The target is a DUF1652 domain-containing protein from Pseudomonadaceae: MNRLTFAKALELMKLHFHPFGFEATLETPTSLLVRVFDLTTGDTLLTVTGIRCSTAPSLDDVERIIRTVESDLEVILEDRIPRAM

The starting design is a 74-residue minibinder: GIVKIELIKRRGEKFYFFIEDEDGKRYYLVVVLYGDYYEGFLNEMYLFPDNLSPEDQRQIYETMKAAILEVLRQ

In silico complex, binder last:
Amino acid sequence: MNRLTFAKALELMKLHFHPFGFEATLETPTSLLVRVFDLTTGDTLLTVTGIRCSTAPSLDDVERIIRTVESDLEVILEDRIPRAM
Amino acid sequence: GIVKIELIKRRGEKFYFFIEDEDGKRYYLVVVLYGDYYEGFLNEMYLFPDNLSPEDQRQIYETMKAAILEVLRQ
């Protein structure tokens, strides 16, 4: 199983979430923080903490992280509708 | 300051929070707990929007922690 640099993994995730802004950083060697934001305004839409990740993630790890963030985005976007945002 | 911190959903180890400040700015925070949950959770305070005061960050942190512990007790 091939490992990526963290920088390369982040690049793949950023490309996937466009046009949303995407940032990620390791809180610990095993825990990732993700921030999804509006590229135009810079306003934070969603912050996800505690995602399992290593300093050298595999492509499978990247895919898992993408899917979990997509699922989380669905939840919050559904919640925003009744709040008249 | 912060006017609302609401737990809107739980999916297993994930806790979804809605947050609104005095200026009407709204955003979401998802906390994923596993392994040594409280230690990972405690390290998240510095990751809020840059314009939050330390007092607002503490309020969000303590409110989320209390809500999570209450759900876990059930």
């Amino acid at each position: 199983m091939n490992r990526l640099t963290f920088a390369k993994a982040l690049e793949l995730m950023k490309l996937h979430f466009h046009p949303f802004g995407f940032e990620a950083t390791l809180e610990t060697p095993t825990s990732l923080l993700v921030r999804v934001f509006d590229l135009t305004t810079g306003d934070t839409l969603l912050t996800v903490t505690g995602i399992r990740c290593s300093t050298a993630p595999s492509l499978d790890d990247v895919e898992r992280i993408i899917r979990t963030v997509e699922s989380d985005l669905e939840v919050i976007l559904e919640d925003r509708i009744p709040r008249a945002m | 300051g912060i006017v609302k911190i609401e737990l809107i959903k739980r999916r297993g180890e994930k806790f979804y929070f809605f947050i609104e400040d005095e200026d009407g700015k709204r955003y979401y925070l998802v906390v994923v707990l596993y392994g040594d949950y409280y230690e990972g959770f405690l390290n998240e305070m510095y990751l809020f929007p840059d314009n939050l005061s330390p007092e607002d960050q503490r309020q969000i942190y303590e409110t989320m922690k209390a809500a999570i512990l209450e759900v876990l007790r059930q």

The site pairs an exposed strand with a helix. The binder's third strand runs along target residues Leu45 to Thr49, joined by backbone hydrogen bonds, while side chains from its sheet face the target helix bearing Asp72, Val75, Ile76, Asp79 and Arg83.

Every structure and binding outcome here is a computer prediction, not a measurement. Each design is made from the best design so far, and its substitutions carry forward only if it ranks higher.

The first design puts histidine in place of binder Tyr16, which hydrogen-bonds to target Asp72, and methionine in place of Val30, which rests against target Val48 and Asp72. If built, would it bind better than the start?

Prediction: Probably not; it would fall far short. No reliable bound arrangement emerges, so contacts cannot show which substitution is responsible.

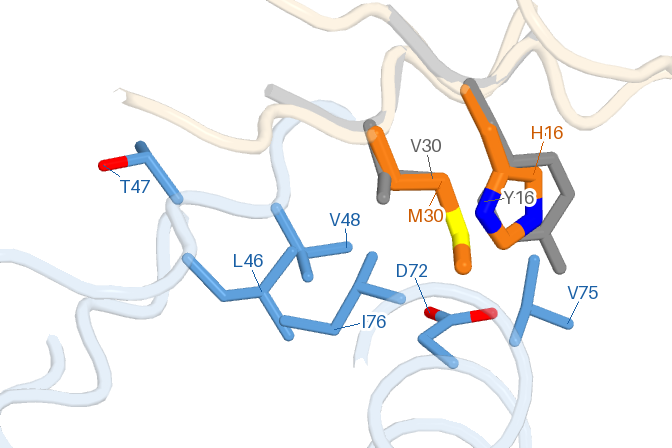
Histidine at 16 and methionine at 30, laid onto the earlier pose near target Val48, Asp72 and Val75, with old side chains gray, new ones orange and target residues blue. Here and below, any dashes link polar atoms that lie close in one sampled model; the discussion ignores those that don't recur across predictions.

Binder Tyr16 also leans on target Val75, and its second-strand neighbor Phe18 lies against target Arg83. Does tryptophan in place of Tyr16, with serine in place of Phe18, hold the target more firmly?

Prediction: No, far less firmly. The binder's placement becomes uncertain. Enlarging one ring and removing the other may spoil the fit against the helix.

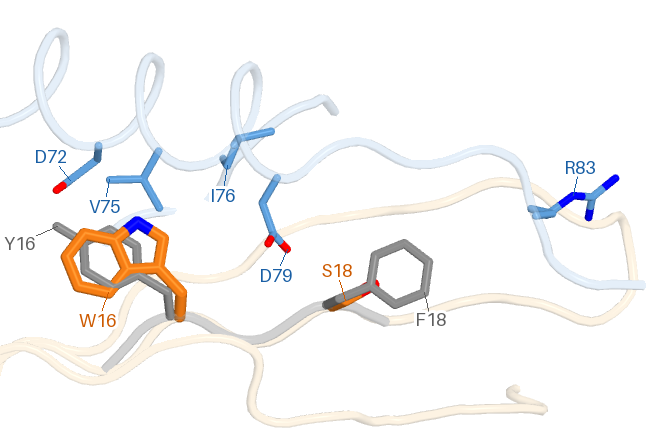
Tryptophan at 16 and serine at 18, with target Asp72, Val75 and Arg83.

Binder Ile8 touches target Asp79, while Tyr28 nestles among target Leu46, Ile76, Asp79 and Arg80. Can a design with lysine in place of Ile8 and asparagine in place of Tyr28 out-bind the start?

Prediction: No, it falls short. There is no dependable structure to inspect, but asparagine is plausibly too small to fill the ring's space.

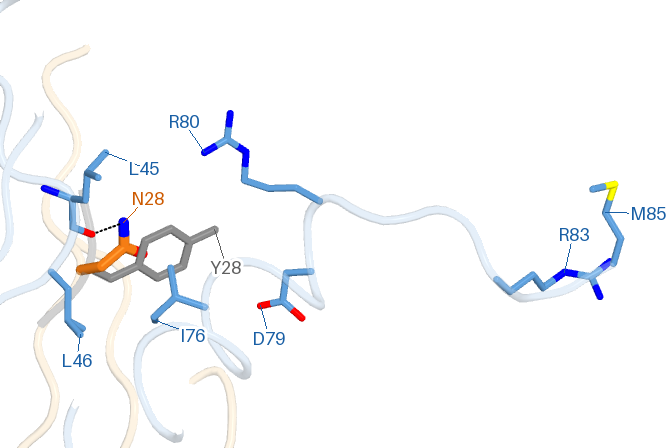
Asparagine at 28, with target Leu46, Ile76, Asp79 and Arg80.

Binder Lys14 hydrogen-bonds to target Thr68 and forms a salt bridge with Asp72, also Tyr16's partner. Are histidine in place of Lys14 and lysine in place of Tyr16 tolerated without loss of affinity?

Prediction: No, much affinity is lost. The complex cannot be modelled with confidence, perhaps because both polar contacts to Asp72 are disturbed at once.

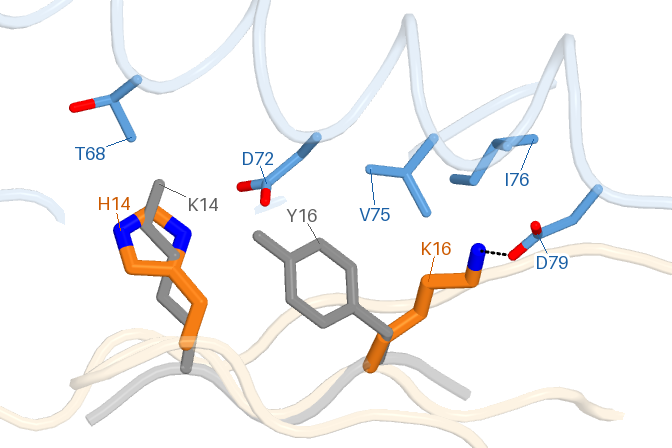
Histidine at 14 and lysine at 16, with target Thr68, Asp72 and Val75.

Now take arginine in place of Lys14 alone, changing the positive group offered to target Thr68 and Asp72. Is affinity likely to rise or fall?

Prediction: Likely to rise. Arg14 keeps the salt bridge to Asp72, though the Thr68 hydrogen bond goes. Its flat guanidinium group may pair better with the carboxylate than lysine's amine does. This becomes the best design so far.

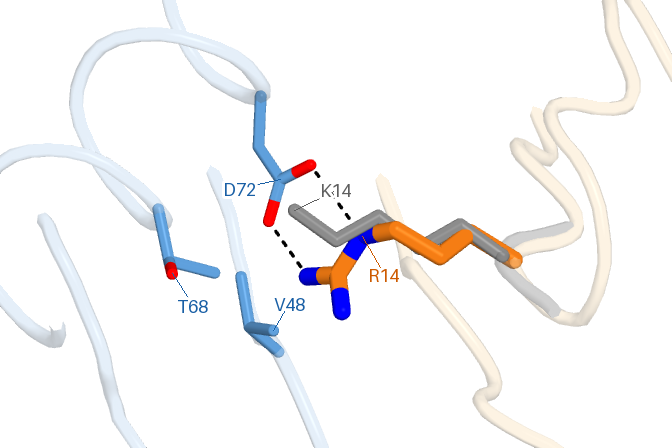
Arginine at 14, with target Val48, Thr68 and Asp72.

Binder Tyr27, on the third strand, grazes target Thr44 and Leu45, and loop residue Tyr46 contacts target Thr25 and Leu33. Would phenylalanine in place of Tyr27 and proline in place of Tyr46 beat the best design so far?

Prediction: Most likely, yes. Phe27 settles against Thr44, while Pro46 makes no consistent target contact at this stage. Closer packing or a stiffer loop could be responsible, and both substitutions carry forward.

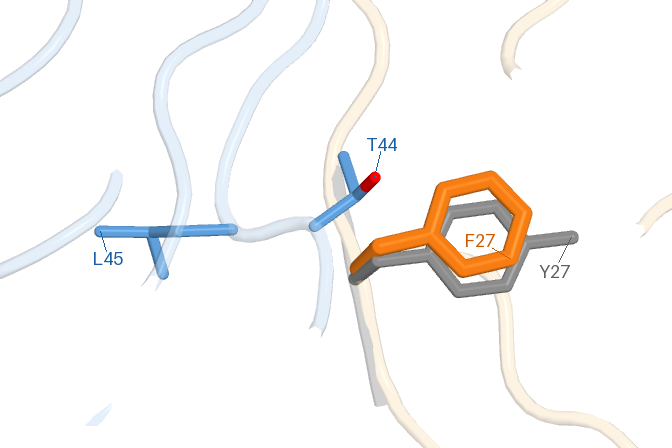
Phenylalanine at 27, with target Thr44 and Leu45.

Binder Tyr16 and Val30 both press against target Asp72. Is the target bound more firmly with isoleucine in place of Tyr16 and tyrosine in place of Val30?

Prediction: No, much less firmly. No convincing pose is found. Isoleucine cannot supply the side-chain hydrogen bond, and a ring at 30 may crowd the paired strands.

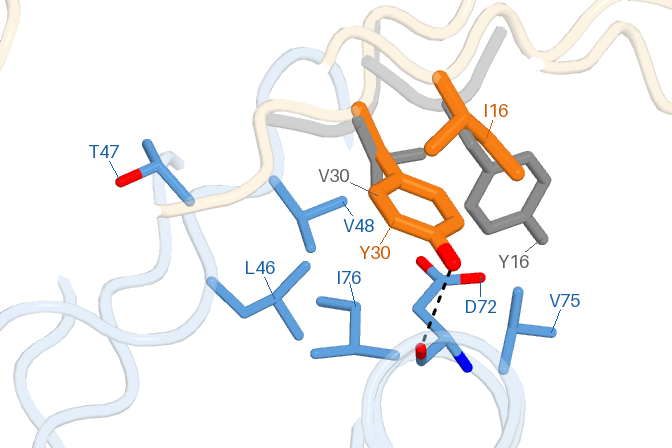
Isoleucine at 16 and tyrosine at 30, with target Val48, Asp72 and Val75.

A single substitution puts asparagine in place of Tyr16, whose ring spans target Asp72 and Val75. Can this design out-bind the best so far?

Prediction: No, it falls far short. Asn16 only brushes those residues, and a new backbone hydrogen bond between binder Val32 and target Thr49 does not compensate. Polarity alone seems insufficient here without tyrosine's reach and packing surface.

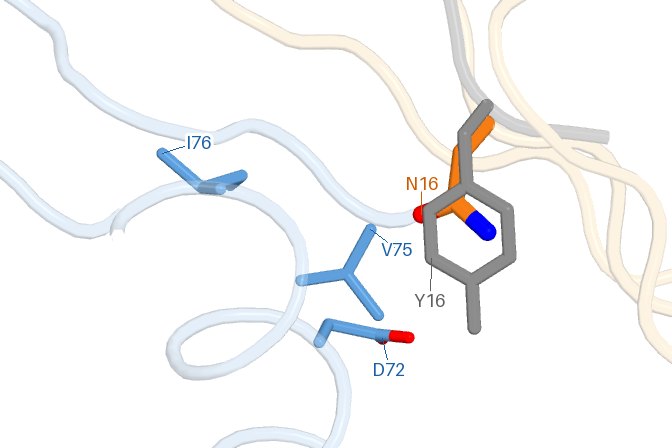
Asparagine at 16, with target Asp72, Val75 and Ile76.

Binder Phe18 lies against target Arg83, while loop residue Asp50 has no regular partner. Does affinity survive leucine in place of Phe18 and glycine in place of Asp50?

Prediction: No, affinity drops. Leu18 still meets Arg83 and Gly50 just reaches target Arg35, so the contacts do not readily explain the loss.

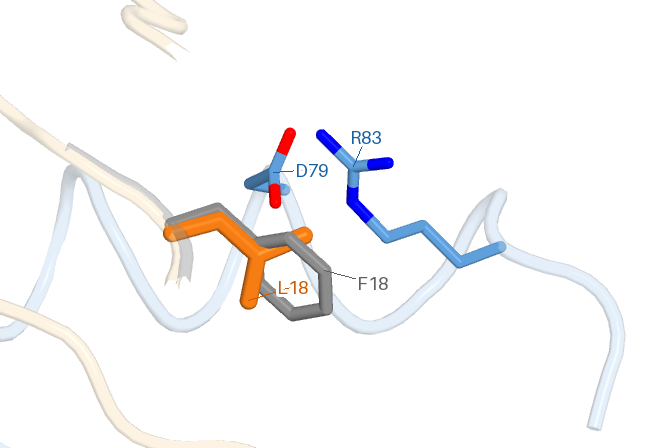
Leucine at 18, with target Asp79 and Arg83.

Besides packing, binder Tyr28 hydrogen-bonds to target Asp79 and the Arg80 backbone, and Val32 sits against target Thr49 and Gly50. Do alanine in place of Tyr28 and serine in place of Val32 gain or lose affinity?

Prediction: They likely lose it. The strands stay paired, with Ser32 bonding to Thr49 through its backbone. But Ala28 no longer reaches Asp79 or Arg80, and binder Glu6 and Phe18 lose target Arg83, suggesting a looser hold on that end of the helix.

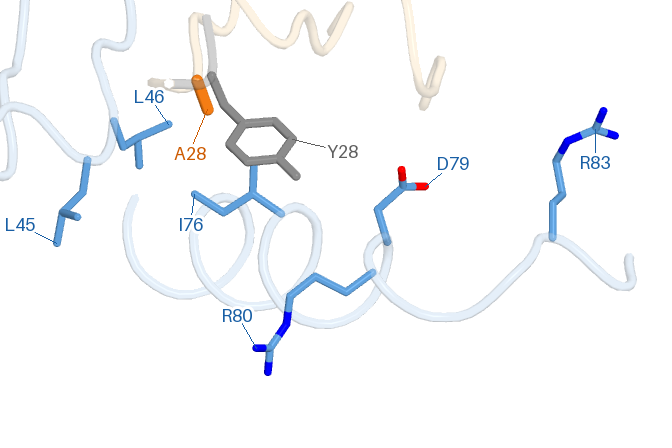
Alanine at 28, with target Leu46, Ile76, Asp79 and Arg80.

Next comes glutamate in place of Tyr28, beside target Asp79, and leucine in place of Val31, which skims target Thr49. Would this design bind better than the best so far?

Prediction: Probably not; it would trail by a wide margin. Its bound position is unresolved, though repulsion between glutamate and Asp79 is a reasonable suspect.

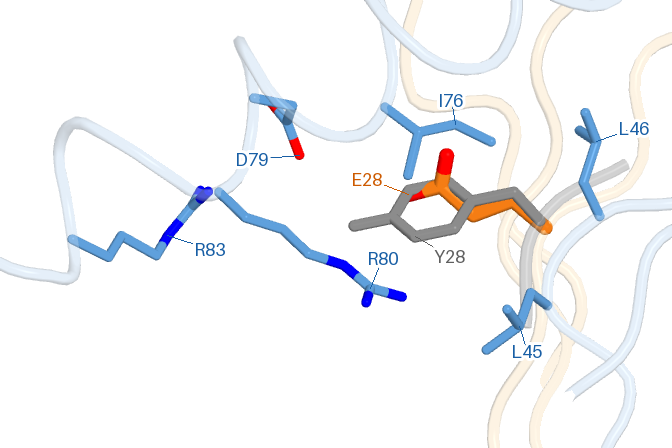
Glutamate at 28, with target Ile76, Asp79 and Arg80.

Binder Leu29 rests on target Thr47, while Gly40, in the binder's first helix, makes no lasting contact. Do isoleucine in place of Leu29 and lysine in place of Gly40 give a firmer hold?

Prediction: Yes, a firmer one. Ile29 hardly meets Thr47, but Lys40 reaches target Thr28. Binder Tyr37 now contacts target Ser31, and the backbones of Val32 and Leu47 hydrogen-bond to target Thr49 and Glu27, respectively. The broader interface may explain the gain, though neither substitution is tested alone. Both are kept.

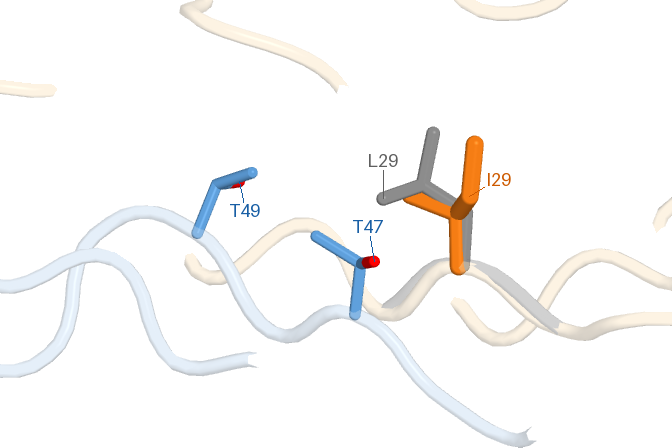
Isoleucine at 29, with target Thr47 and Thr49.

Binder Phe27 contacts target Thr44, and Val30 tucks against target Val48 and Asp72. Can isoleucine in place of Phe27 and serine in place of Val30 improve binding further?

Prediction: No, the design falls well short. Ile27 keeps Thr44 and Ser30 even hydrogen-bonds to Asp72, but binder Glu6 and Phe18 lose target Arg83. New contacts, including a salt bridge from binder Arg26 to target Asp79, apparently cannot offset that and the loss of valine's nonpolar surface.

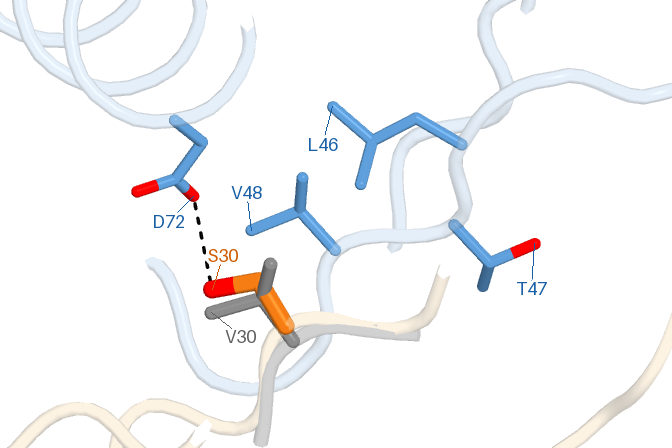
Serine at 30, with target Leu46, Val48 and Asp72.

Another design has isoleucine in place of Val30, against the same Val48 and Asp72, and valine in place of Tyr34, a loop residue grazing target Gly50 and Arg52. Is the pair tolerated?

Prediction: Yes, with affinity about unchanged. Ile30 preserves the strand pairing and adds target Leu46, while Val34 only brushes Gly50. A slightly larger nonpolar side chain seems to fit at 30, but neither substitution is kept.

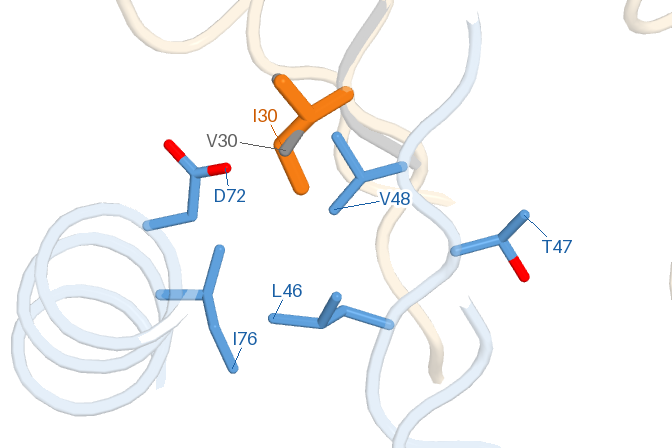
Isoleucine at 30, with target Leu46, Val48 and Asp72.

Binder Tyr37 hydrogen-bonds to target Glu27 and covers Ser31, Thr49 and Gly50, while Phe18 still meets target Arg83. Which way does affinity move with leucine in place of Phe18 and glutamate in place of Tyr37?

Prediction: Likely down. Glu37 hydrogen-bonds to Ser31 but loses Thr49 and Glu27, whose like charge may repel it. Leu18 only grazes target Asp79, and the salt bridge between binder Glu6 and Arg83 disappears.

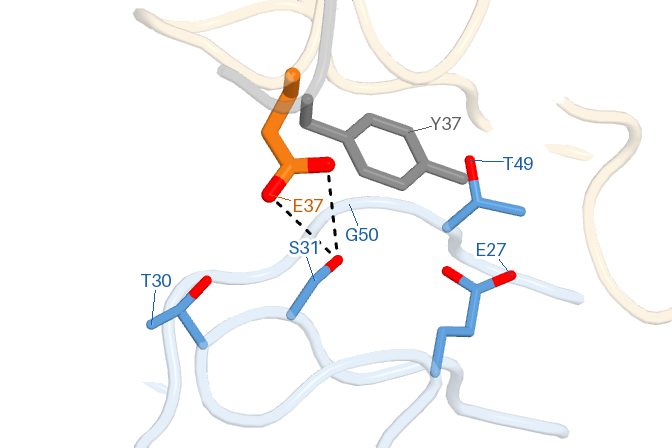
Glutamate at 37, with target Glu27, Ser31, Thr49 and Gly50.

Leucine in place of Phe18, beside target Arg83, now comes with threonine in place of Val30, beside target Val48 and Asp72. Would this combination beat the best design so far?

Prediction: Probably not; it would fall far behind. Leu18 again loses Arg83, while Thr30 keeps most of valine's contacts. The other Leu18 designs suffer less, hinting that a hydroxyl at 30 is costly.

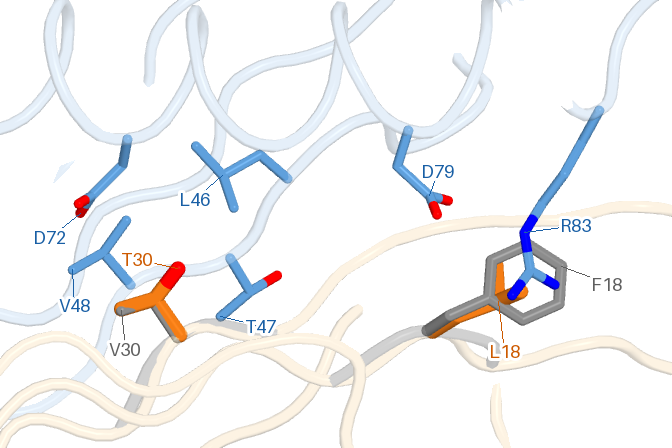
Leucine at 18 and threonine at 30, with target Val48, Asp72, Asp79 and Arg83.

Binder Tyr28 engages target Ile76, Asp79 and Arg80, and Ile29 lightly touches target Thr47. Do glutamine in place of Tyr28 and valine in place of Ile29 leave the target more firmly bound?

Prediction: No, far less firmly. Val29 behaves much like isoleucine, but Gln28 retains only the strand pairing and Ile76. Binder Ile8 and Phe18 also lose their helix contacts, which suggests that the tyrosine helps seat the surrounding sheet.

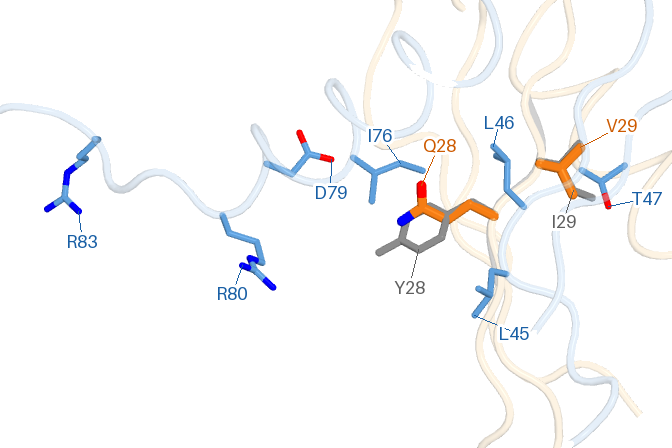
Glutamine at 28 and valine at 29, with target Thr47, Ile76, Asp79 and Arg80.

The best design overall carries Arg14, Phe27, Ile29, Lys40 and Pro46. Its interface is confidently modelled, and it is predicted to bind far better than the start: GIVKIELIKRRGERFYFFIEDEDGKRFYIVVVLYGDYYEKFLNEMPLFPDNLSPEDQRQIYETMKAAILEVLRQ

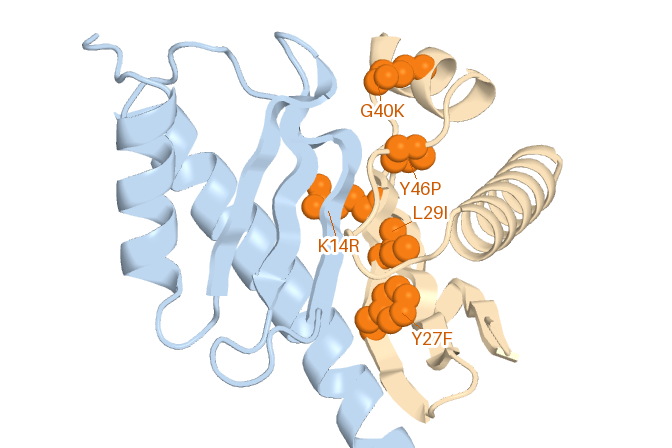
The final complex, with the target pale blue, the binder pale orange and side chains that differ from the start as orange spheres.

The predictions favor a binder that pairs its backbone at 28, 30 and 32 with target Leu45, Thr47 and Thr49 while gripping the neighboring helix. Pairing alone is not enough, since several lower-ranked designs keep it. Against the helix, they favor arginine at 14 and tyrosine at 16 for target Asp72, the choices supported by single substitutions.

Evidence from paired substitutions points to tyrosine at 28 for target Ile76, Asp79 and Arg80, phenylalanine at 18 for Arg83, and a compact nonpolar valine or isoleucine at 30. Toward the edge, binder Tyr37 and Lys40 extend the interface to target Glu27, Thr28 and Ser31, and Phe27 and Pro46 are favored together.

Designs are predicted to fare worse when they replace the aromatic residues at 16, 18 or 28, put a polar or bulky side chain at 30, or bring glutamate close to target Asp79 or Glu27.